# A nanobody against a bacterial XRE regulator, swap by swap

The surface this nanobody covers belongs to a bacterial XRE family transcriptional regulator. It is made of several short helical stretches and the loops beside them, and it is largely polar, with charges of both signs.

Target sequence: MNMKVFFRNLIQRCTMTVNDAVAKRIAKLLAEKNMTQYRLEQLSGIQHGHMQWIMSGKSKTVTLSTVMMIAHGFGMTVLEFLNDDSFLYENLDVE

Starting nanobody: EVQLVESGGGLVQAGGSLRLSCVASGITLSPDATAWYRQPPGNERDWVATIIRDTPSYADSVKGRFTVSRDNAKNTLYLQMNSLEPEDTATYYCWDKGRDIWGQGTLVTVSS

Predicted structure:
Amino acid sequence: MNMKVFFRNLIQRCTMTVNDAVAKRIAKLLAEKNMTQYRLEQLSGIQHGHMQWIMSGKSKTVTLSTVMMIAHGFGMTVLEFLNDDSFLYENLDVE
Amino acid sequence: EVQLVESGGGLVQAGGSLRLSCVASGITLSPDATAWYRQPPGNERDWVATIIRDTPSYADSVKGRFTVSRDNAKNTLYLQMNSLEPEDTATYYCWDKGRDIWGQGTLVTVSS
């Protein structure tokens, strides 16, 4: 009966939207590479306002094409970009 | 009942430091995203910094000078501001993504 409620409550305690996982991954990579958000915008072709919505957490979702552009901006494949624990299903609120 | 309250603003000389606090009551700060924004006089509200769980991110204009952190035991978001410049003069707001709520703001004035 209440397994749905229990499981939902557990997910809420671990919630991170898909956008937040992408923003978190970007933040880590910018720090590791000592790279500015502006430089990533130039290399990825993502408009400043859009990148800021992603990085601030205001966006709830992000398209796969945007993720591919971001990965390209870092000189990575999309598979390399997504290879991070933030994208494990148990860490995400996908609804 | 549910609110965010910023404090720690004030007048500071250029080159100085200031630490802002945002205390949440009636809720627990969101584990996914909490953020600082600022609104300079006569301008739009600008993003400053966000922390997602334990990962901070910063607008380029403040990177290296500001540090965002969260103390879960105190249900408080912090912004440590160093090497302040007159351009940092603004009302600073905290934002919690989980409830999509804002604080009332705290004024920071940086004099030259």
């Amino acid at each position: 009966m209440n397994m749905k409620v229990f499981f939902r409550n557990l997910i809420q305690r671990c919630t991170m939207t898909v956008n937040d996982a992408v923003a978190k991954r970007i933040a880590k990579l910018l720090a590791e590479k000592n790279m500015t958000q502006y430089r990533l915008e130039q290399l990825s072709g993502i408009q400043h306002g859009h990148m800021q919505w992603i990085m601030s957490g205001k966006s709830k979702t992000v398209t796969l094409s945007t993720v591919m552009m971001i990965a390209h901006g870092f000189g990575m494949t999309v598979l390399e970009f997504l290879n991070d624990d933030s994208f494990l299903y148990e860490n995400l609120d996908v609804e | 009942e549910v609110q965010l309250v910023e404090s720690g603003g004030g007048l500071v000389q250029a080159g100085g430091s200031l630490r802002l606090s945002c205390v949440a009551s009636g809720i627990t700060l969101s584990p996914d995203a909490t953020a600082w924004y600022r609104q300079p006089p006569g301008n739009e509200r600008d993003w400053v910094a966000t922390i997602i769980r334990d990962t901070p991110s910063y607008a380029d204009s403040v990177k290296g000078r500001f540090t965002v952190s969260r103390d879960n035991a105190k249900n408080t978001l912090y912004l440590q501001m160093n090497s302040l410049e007159p351009e940092d003069t603004a009302t600073y707001y905290c934002w919690d993504k989980g409830r999509d709520i804002w604080g009332q703001g705290t004024l920071v004035t940086v004099s030259s």

Residues are numbered sequentially along each chain, not by an antibody scheme. The nanobody's CDR loops face the target around Cys14 to Lys24, while its framework helps cover target residues Met55 to Lys58. All structures and outcomes here come from computation, with nothing measured in the lab.

Every swap is in the nanobody. Each candidate is built on and compared with the current lead, initially the starting design.

## 1. p.Arg53Asp

Arg53, in CDR2, hydrogen-bonds to the backbone of target Cys14. Replacing it with aspartate is predicted to be beneficial, and this candidate becomes the current lead.

Asp53 forms a salt bridge with target Lys24. Putting an opposite charge beside that lysine probably outweighs the lost hydrogen bond and two contacts lost elsewhere.

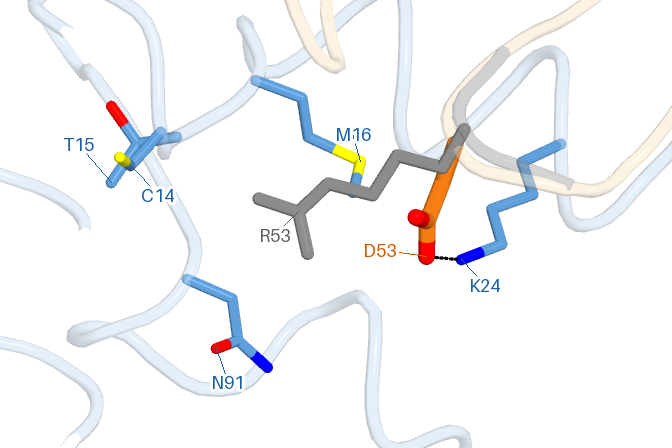
p.Arg53Asp near target Cys14, Met16 and Lys24, with the old side chain gray, the new one orange and target residues blue. Dashes in these pictures mark polar contacts in a single prediction; the description keeps to bonds found in a majority of the models.

## 2. p.Asp53Tyr

Tyrosine now replaces the aspartate paired with target Lys24. The predicted effect is negative, so Asp53 stays.

Tyr53 only grazes target Cys14 and Lys24. The ring apparently offers little in exchange for the salt bridge.

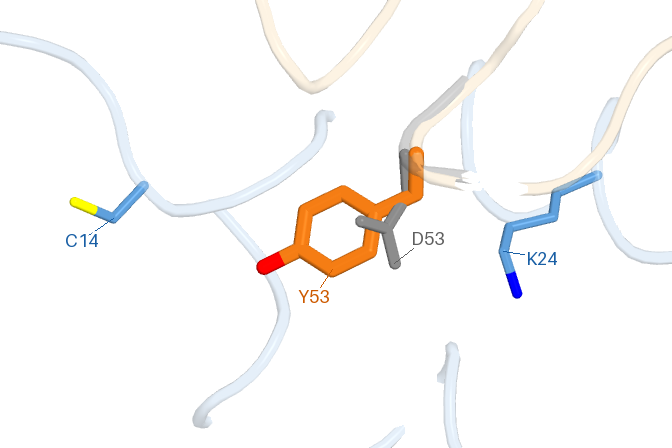
p.Asp53Tyr beside target Cys14 and Lys24.

## 3. p.Ala33Tyr/p.Gly98His

Ala33, in CDR1, lightly brushes target Asp20, Ser56 and Gly57, while Gly98, in CDR3, has no lasting contact. The pair is computed to be strongly unfavorable and is dropped.

Tyr33 hydrogen-bonds to the target backbone from Met55 to Gly57, and His98 finds no partner. However, the nanobody's Thr50 loses its bond to target Ser56, and its Trp47 leaves target Gln52. The ring may be displacing its neighbors, though two swaps blur the cause.

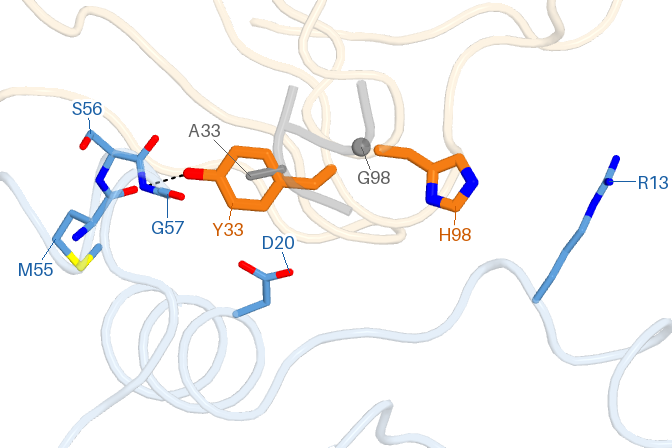
p.Ala33Tyr/p.Gly98His with target Arg13, Asp20 and Met55 to Gly57.

## 4. p.Gly98Ser

Here Gly98, which has no steady partner, changes alone. Serine is predicted to be neutral, and the current lead keeps glycine.

Ser98 does not engage the target either, which likely explains the indifference.

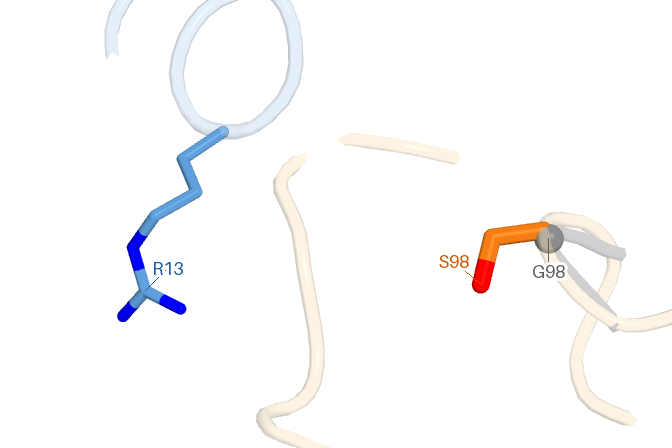
p.Gly98Ser near target Arg13.

## 5. p.Thr55Asp/p.Gly98Tyr

Thr55, in CDR2, rests against target Lys24 and Lys28, and Gly98 is free of the target. The predicted effect of changing both is strongly negative, and neither swap is kept.

No reliable binding arrangement emerges, so there are no contacts to explain the result. An acid near two lysines looks attractive, but this pair cannot tell us what it would do alone.

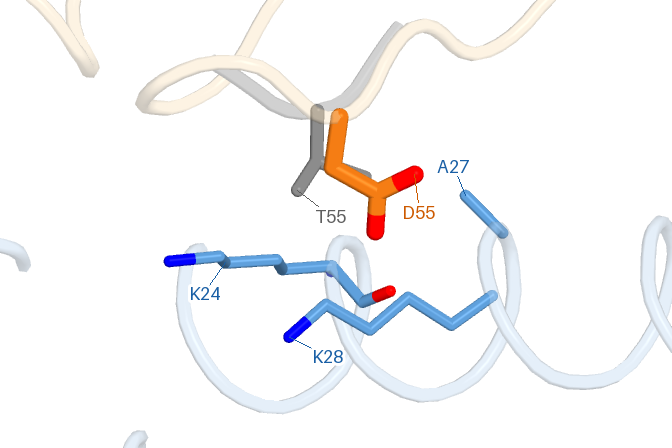
p.Thr55Asp overlaid on the earlier pose, with target Lys24, Ala27 and Lys28.

## 6. p.Ile52Lys

Ile52, in CDR2, lies against target Asp20. Lysine here is predicted to be highly deleterious, so isoleucine remains.

The complex can no longer be modelled with confidence. Although lysine could in principle pair with target Asp20, it may suffer from the nearby target Lys24 or fit less snugly than a branched hydrophobic side chain.

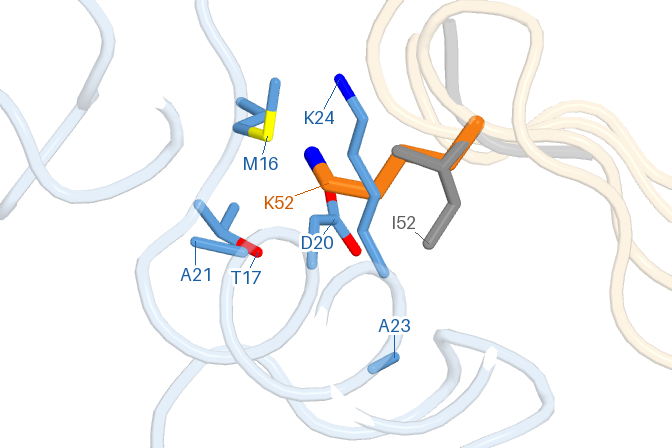
p.Ile52Lys overlaid on the earlier pose, with target Met16, Asp20 and Lys24.

## 7. p.Thr55Tyr/p.Lys97Tyr

Thr55 contacts target Lys24 and Lys28. Lys97, in CDR3, forms a salt bridge with target Asp20 and hydrogen-bonds to target Thr17 and the backbone of Gly57 and Ser59. The double tyrosine is computed to be very unfavorable and is discarded.

The nanobody's placement becomes uncertain. Losing the Lys97 network is a plausible cause, but Tyr55 could contribute too.

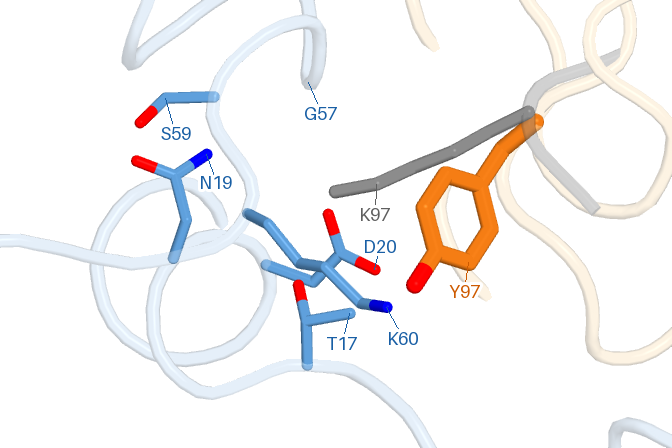
p.Lys97Tyr overlaid on the earlier pose, with target Thr17, Asp20, Gly57 and Ser59.

## 8. p.Thr55Val/p.Ser57Ala

Thr55 leans on the same two target lysines, and its CDR2 neighbor Ser57 hydrogen-bonds to the backbone of target Met55. Together these swaps have a positive predicted effect, and both enter the current lead.

Val55 keeps the contacts with target Lys24 and Lys28, while Ala57 gives up the hydrogen bond and just skims target Ala27 and Met55. Nonpolar groups may suit this patch, since lysine stems are hydrocarbon, but neither swap can be credited alone.

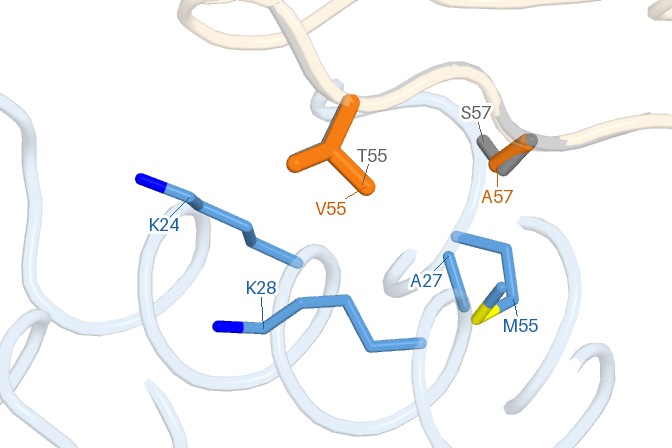
p.Thr55Val/p.Ser57Ala with target Lys24, Ala27, Lys28 and Met55.

## 9. p.Pro31Arg/p.Pro56Thr

Pro31, in CDR1, sits against target Thr15, and Pro56, in CDR2, is in faint contact with target Ala27. Replacing both is predicted to be deleterious, so the prolines stay.

Arg31 meets target Cys14 and hydrogen-bonds to its backbone, while Thr56 remains marginal. These contacts do not explain the decline, though removing prolines could loosen the loops.

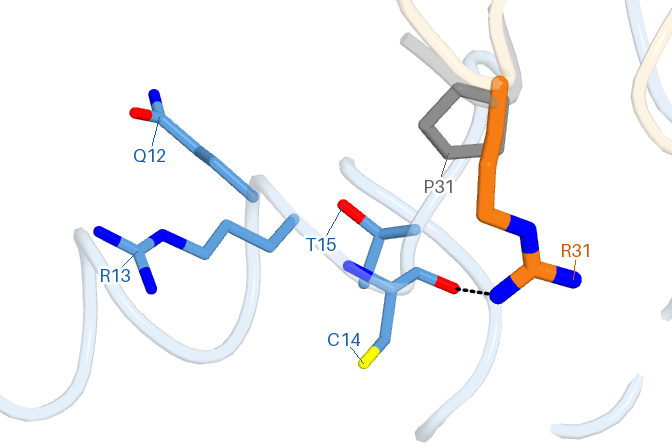
p.Pro31Arg beside target Gln12 to Thr15.

## 10. p.Ala33His

Ala33, in light contact with target Asp20, Ser56 and Gly57, now changes alone. Histidine is computed to be strongly unfavorable and is not kept.

His33 hydrogen-bonds to target Asp20 and the Ser56 backbone. Yet the nanobody's Thr50 lets go of target Ser56, and its Trp47 of target Gln52. The echo of candidate 3 suggests that a ring crowds this spot.

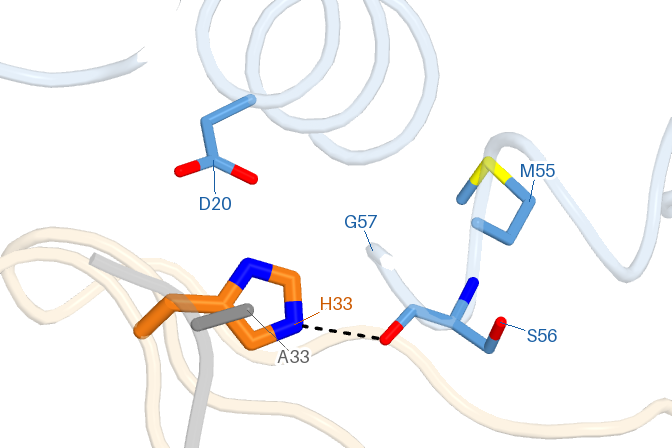
p.Ala33His with target Asp20 and Met55 to Gly57.

## 11. p.Lys97Tyr

This candidate changes only Lys97, which links target Thr17, Asp20, Gly57 and Ser59. The predicted effect is severely negative, and lysine stays.

Again no dependable pose is found, so this swap alone could account for candidate 7. Tyrosine presumably cannot replace a charged amine that pairs with an acid and donates several hydrogen bonds.

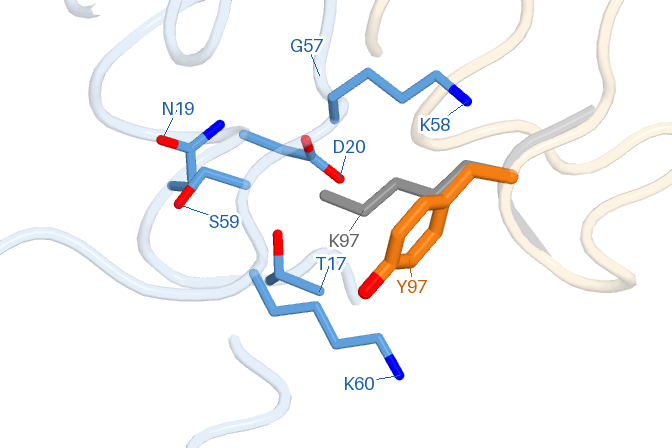
p.Lys97Tyr overlaid on the earlier pose, with target Thr17, Asp20 and Gly57 to Lys60.

## 12. p.Asp32Glu/p.Ala33Phe

Asp32, in CDR1, lies near the like-charged target Asp20, which Ala33 brushes along with target Ser56 and Gly57. This combination is predicted to be highly deleterious and is set aside.

Glu32 reaches target Thr15 and Met16, and Phe33 presses on alanine's former neighbors. The nanobody's Thr50 shifts its bond from target Ser56 to Met55, and its Lys97 loses the bond to target Thr17. Crowding by the ring is again the likely suspect.

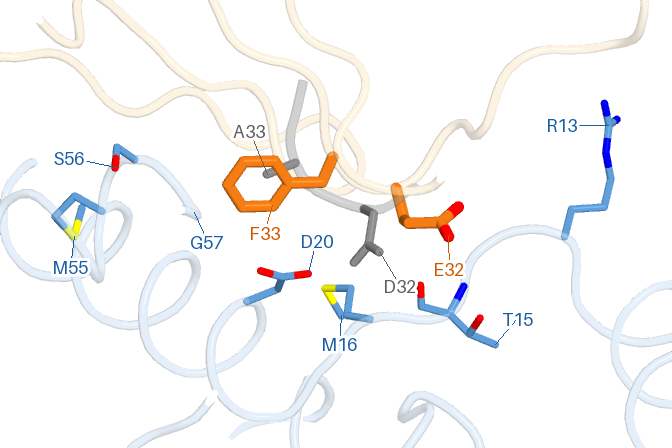
p.Asp32Glu/p.Ala33Phe with target Thr15, Met16, Asp20, Ser56 and Gly57.

## 13. p.Thr50Phe/p.Ile52Phe

In CDR2, Thr50 touches target Ser56 and hydrogen-bonds to its backbone, while Ile52 meets target Asp20. Two phenylalanines are computed to be very unfavorable, and the current lead is unchanged.

The model yields no trustworthy complex. The rings may be too bulky, and phenylalanine lacks threonine's hydroxyl, but the two swaps cannot be separated.

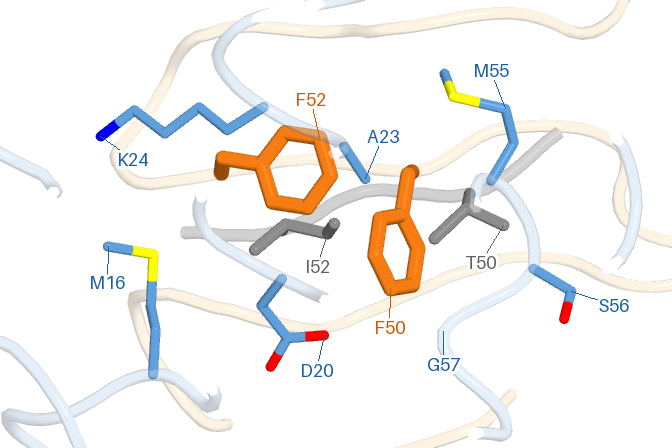
p.Thr50Phe/p.Ile52Phe overlaid on the earlier pose, with target Asp20, Lys24 and Ser56.

## 14. p.Ala33Thr

Threonine replaces Ala33 at its loose contact with target Asp20, Ser56 and Gly57. The swap is predicted to be neutral, so alanine is retained.

Thr33 hydrogen-bonds to target Asp20 without disturbing the nanobody's Thr50. A small side chain seems to fit, although the extra bond brings no clear gain.

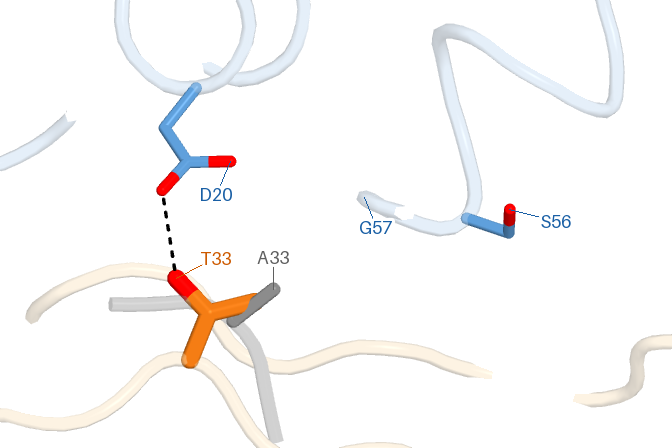
p.Ala33Thr with target Asp20, Ser56 and Gly57.

## 15. p.Pro31Arg/p.Asp32Glu

Pro31 rests on target Thr15, and Asp32 sits close to target Asp20. This pairing is computed to be favorable and becomes the current lead.

Arg31 lies along target Cys14 and Thr15, hydrogen-bonding to the Cys14 backbone and to target Asn91. The nanobody's Asp53 and Lys97 gain contacts with target Met16 and Thr17, respectively. This broader fit may outweigh the like charges: Arg31 is near target Lys24, and Glu32 near target Asp20 and Asp93. Both swaps fared poorly with other partners, and neither is tested alone.

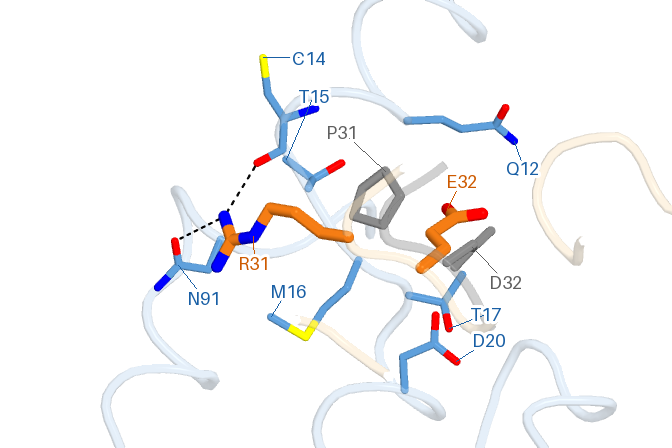
p.Pro31Arg/p.Asp32Glu with target Cys14 to Thr17, Asp20 and Asn91.

## 16. p.Trp95Gln/p.Arg99Asp

In CDR3, Trp95 lies over target Gly57 and Lys58, whereas Arg99 has no persistent contact. The predicted effect is strongly negative, so both original residues stay.

Asp99 gains a salt bridge with target Arg8, but Gln95 falls out of contact and the nanobody's Arg31 loses target Cys14 and Thr15. One new charge pair apparently cannot repay those losses.

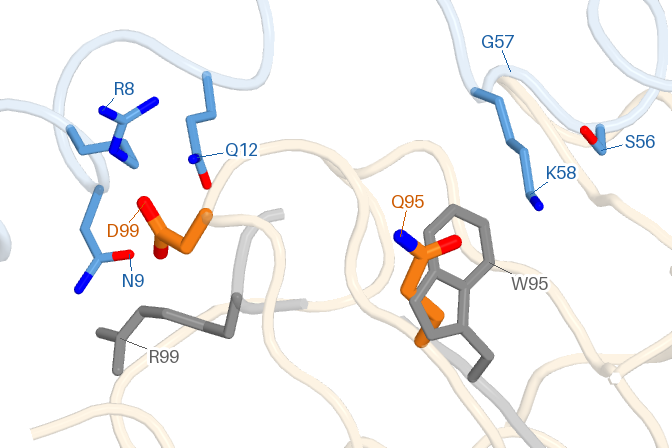
p.Trp95Gln/p.Arg99Asp with target Arg8, Gly57 and Lys58.

## 17. p.Ile52Asn/p.Gly98Gln

In the current lead, Ile52 touches target Asp20 and Lys24, and the Gly98 backbone hydrogen-bonds to target Gln12. The pair is predicted to be highly deleterious and is not adopted.

Asn52 bonds to the backbone of target Asp20 but leaves Lys24, and Gln98 has no stable partner. The nanobody's Lys97 also fits less closely against target Thr17. Either the lost hydrophobic contact or the lost glycine flexibility could be responsible.

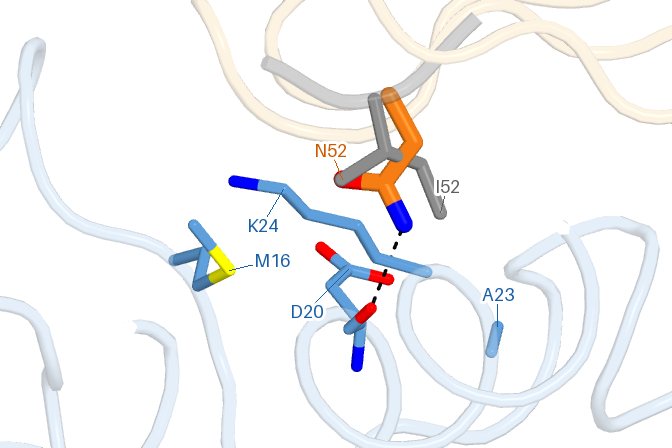
p.Ile52Asn with target Met16, Asp20, Ala23 and Lys24.

## What this target wants from a binder

The best design is candidate 15, carrying p.Pro31Arg/p.Asp32Glu/p.Arg53Asp/p.Thr55Val/p.Ser57Ala. Its interface is modelled with confidence, and it is predicted to be far more favorable than the start.

Final nanobody: EVQLVESGGGLVQAGGSLRLSCVASGITLSREATAWYRQPPGNERDWVATIIDDVPAYADSVKGRFTVSRDNAKNTLYLQMNSLEPEDTATYYCWDKGRDIWGQGTLVTVSS

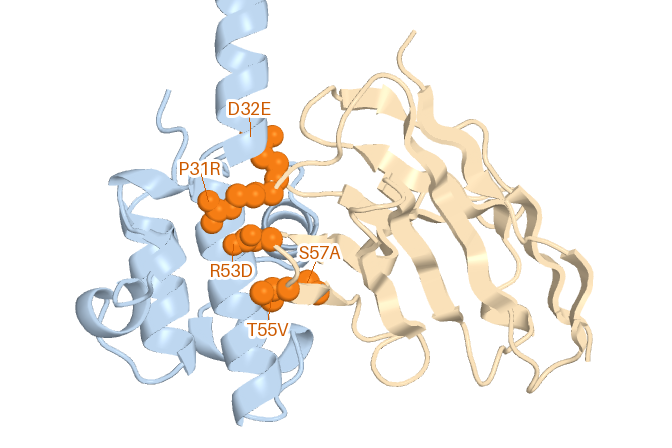
The whole final complex, with the target pale blue, the nanobody pale orange and side chains that differ from the start as orange spheres.

The predictions favor complementary charges at two nanobody positions: Lys97 for target Asp20 and the nearby backbone, and Asp53 for target Lys24. They favor compact nonpolar residues in CDR2, namely Ile52 and the Val55/Ala57 pair, and they support Arg31 with Glu32 as a combination beside target Cys14 and Thr15.

Around target Ser56 to Lys58, the preferred designs keep the nanobody's Thr50 hydroxyl and its aromatic Tyr37, Trp47, Trp95 and Trp102. Of these, only Thr50 and Trp95 are varied, and never alone.

Nanobody position 33 is best kept small, as alanine or threonine. The predictions argue against rings there, tyrosine at 53 or 97, and lysine at 52. They also discourage adding a hydrogen bond or salt bridge at the cost of the contacts around it.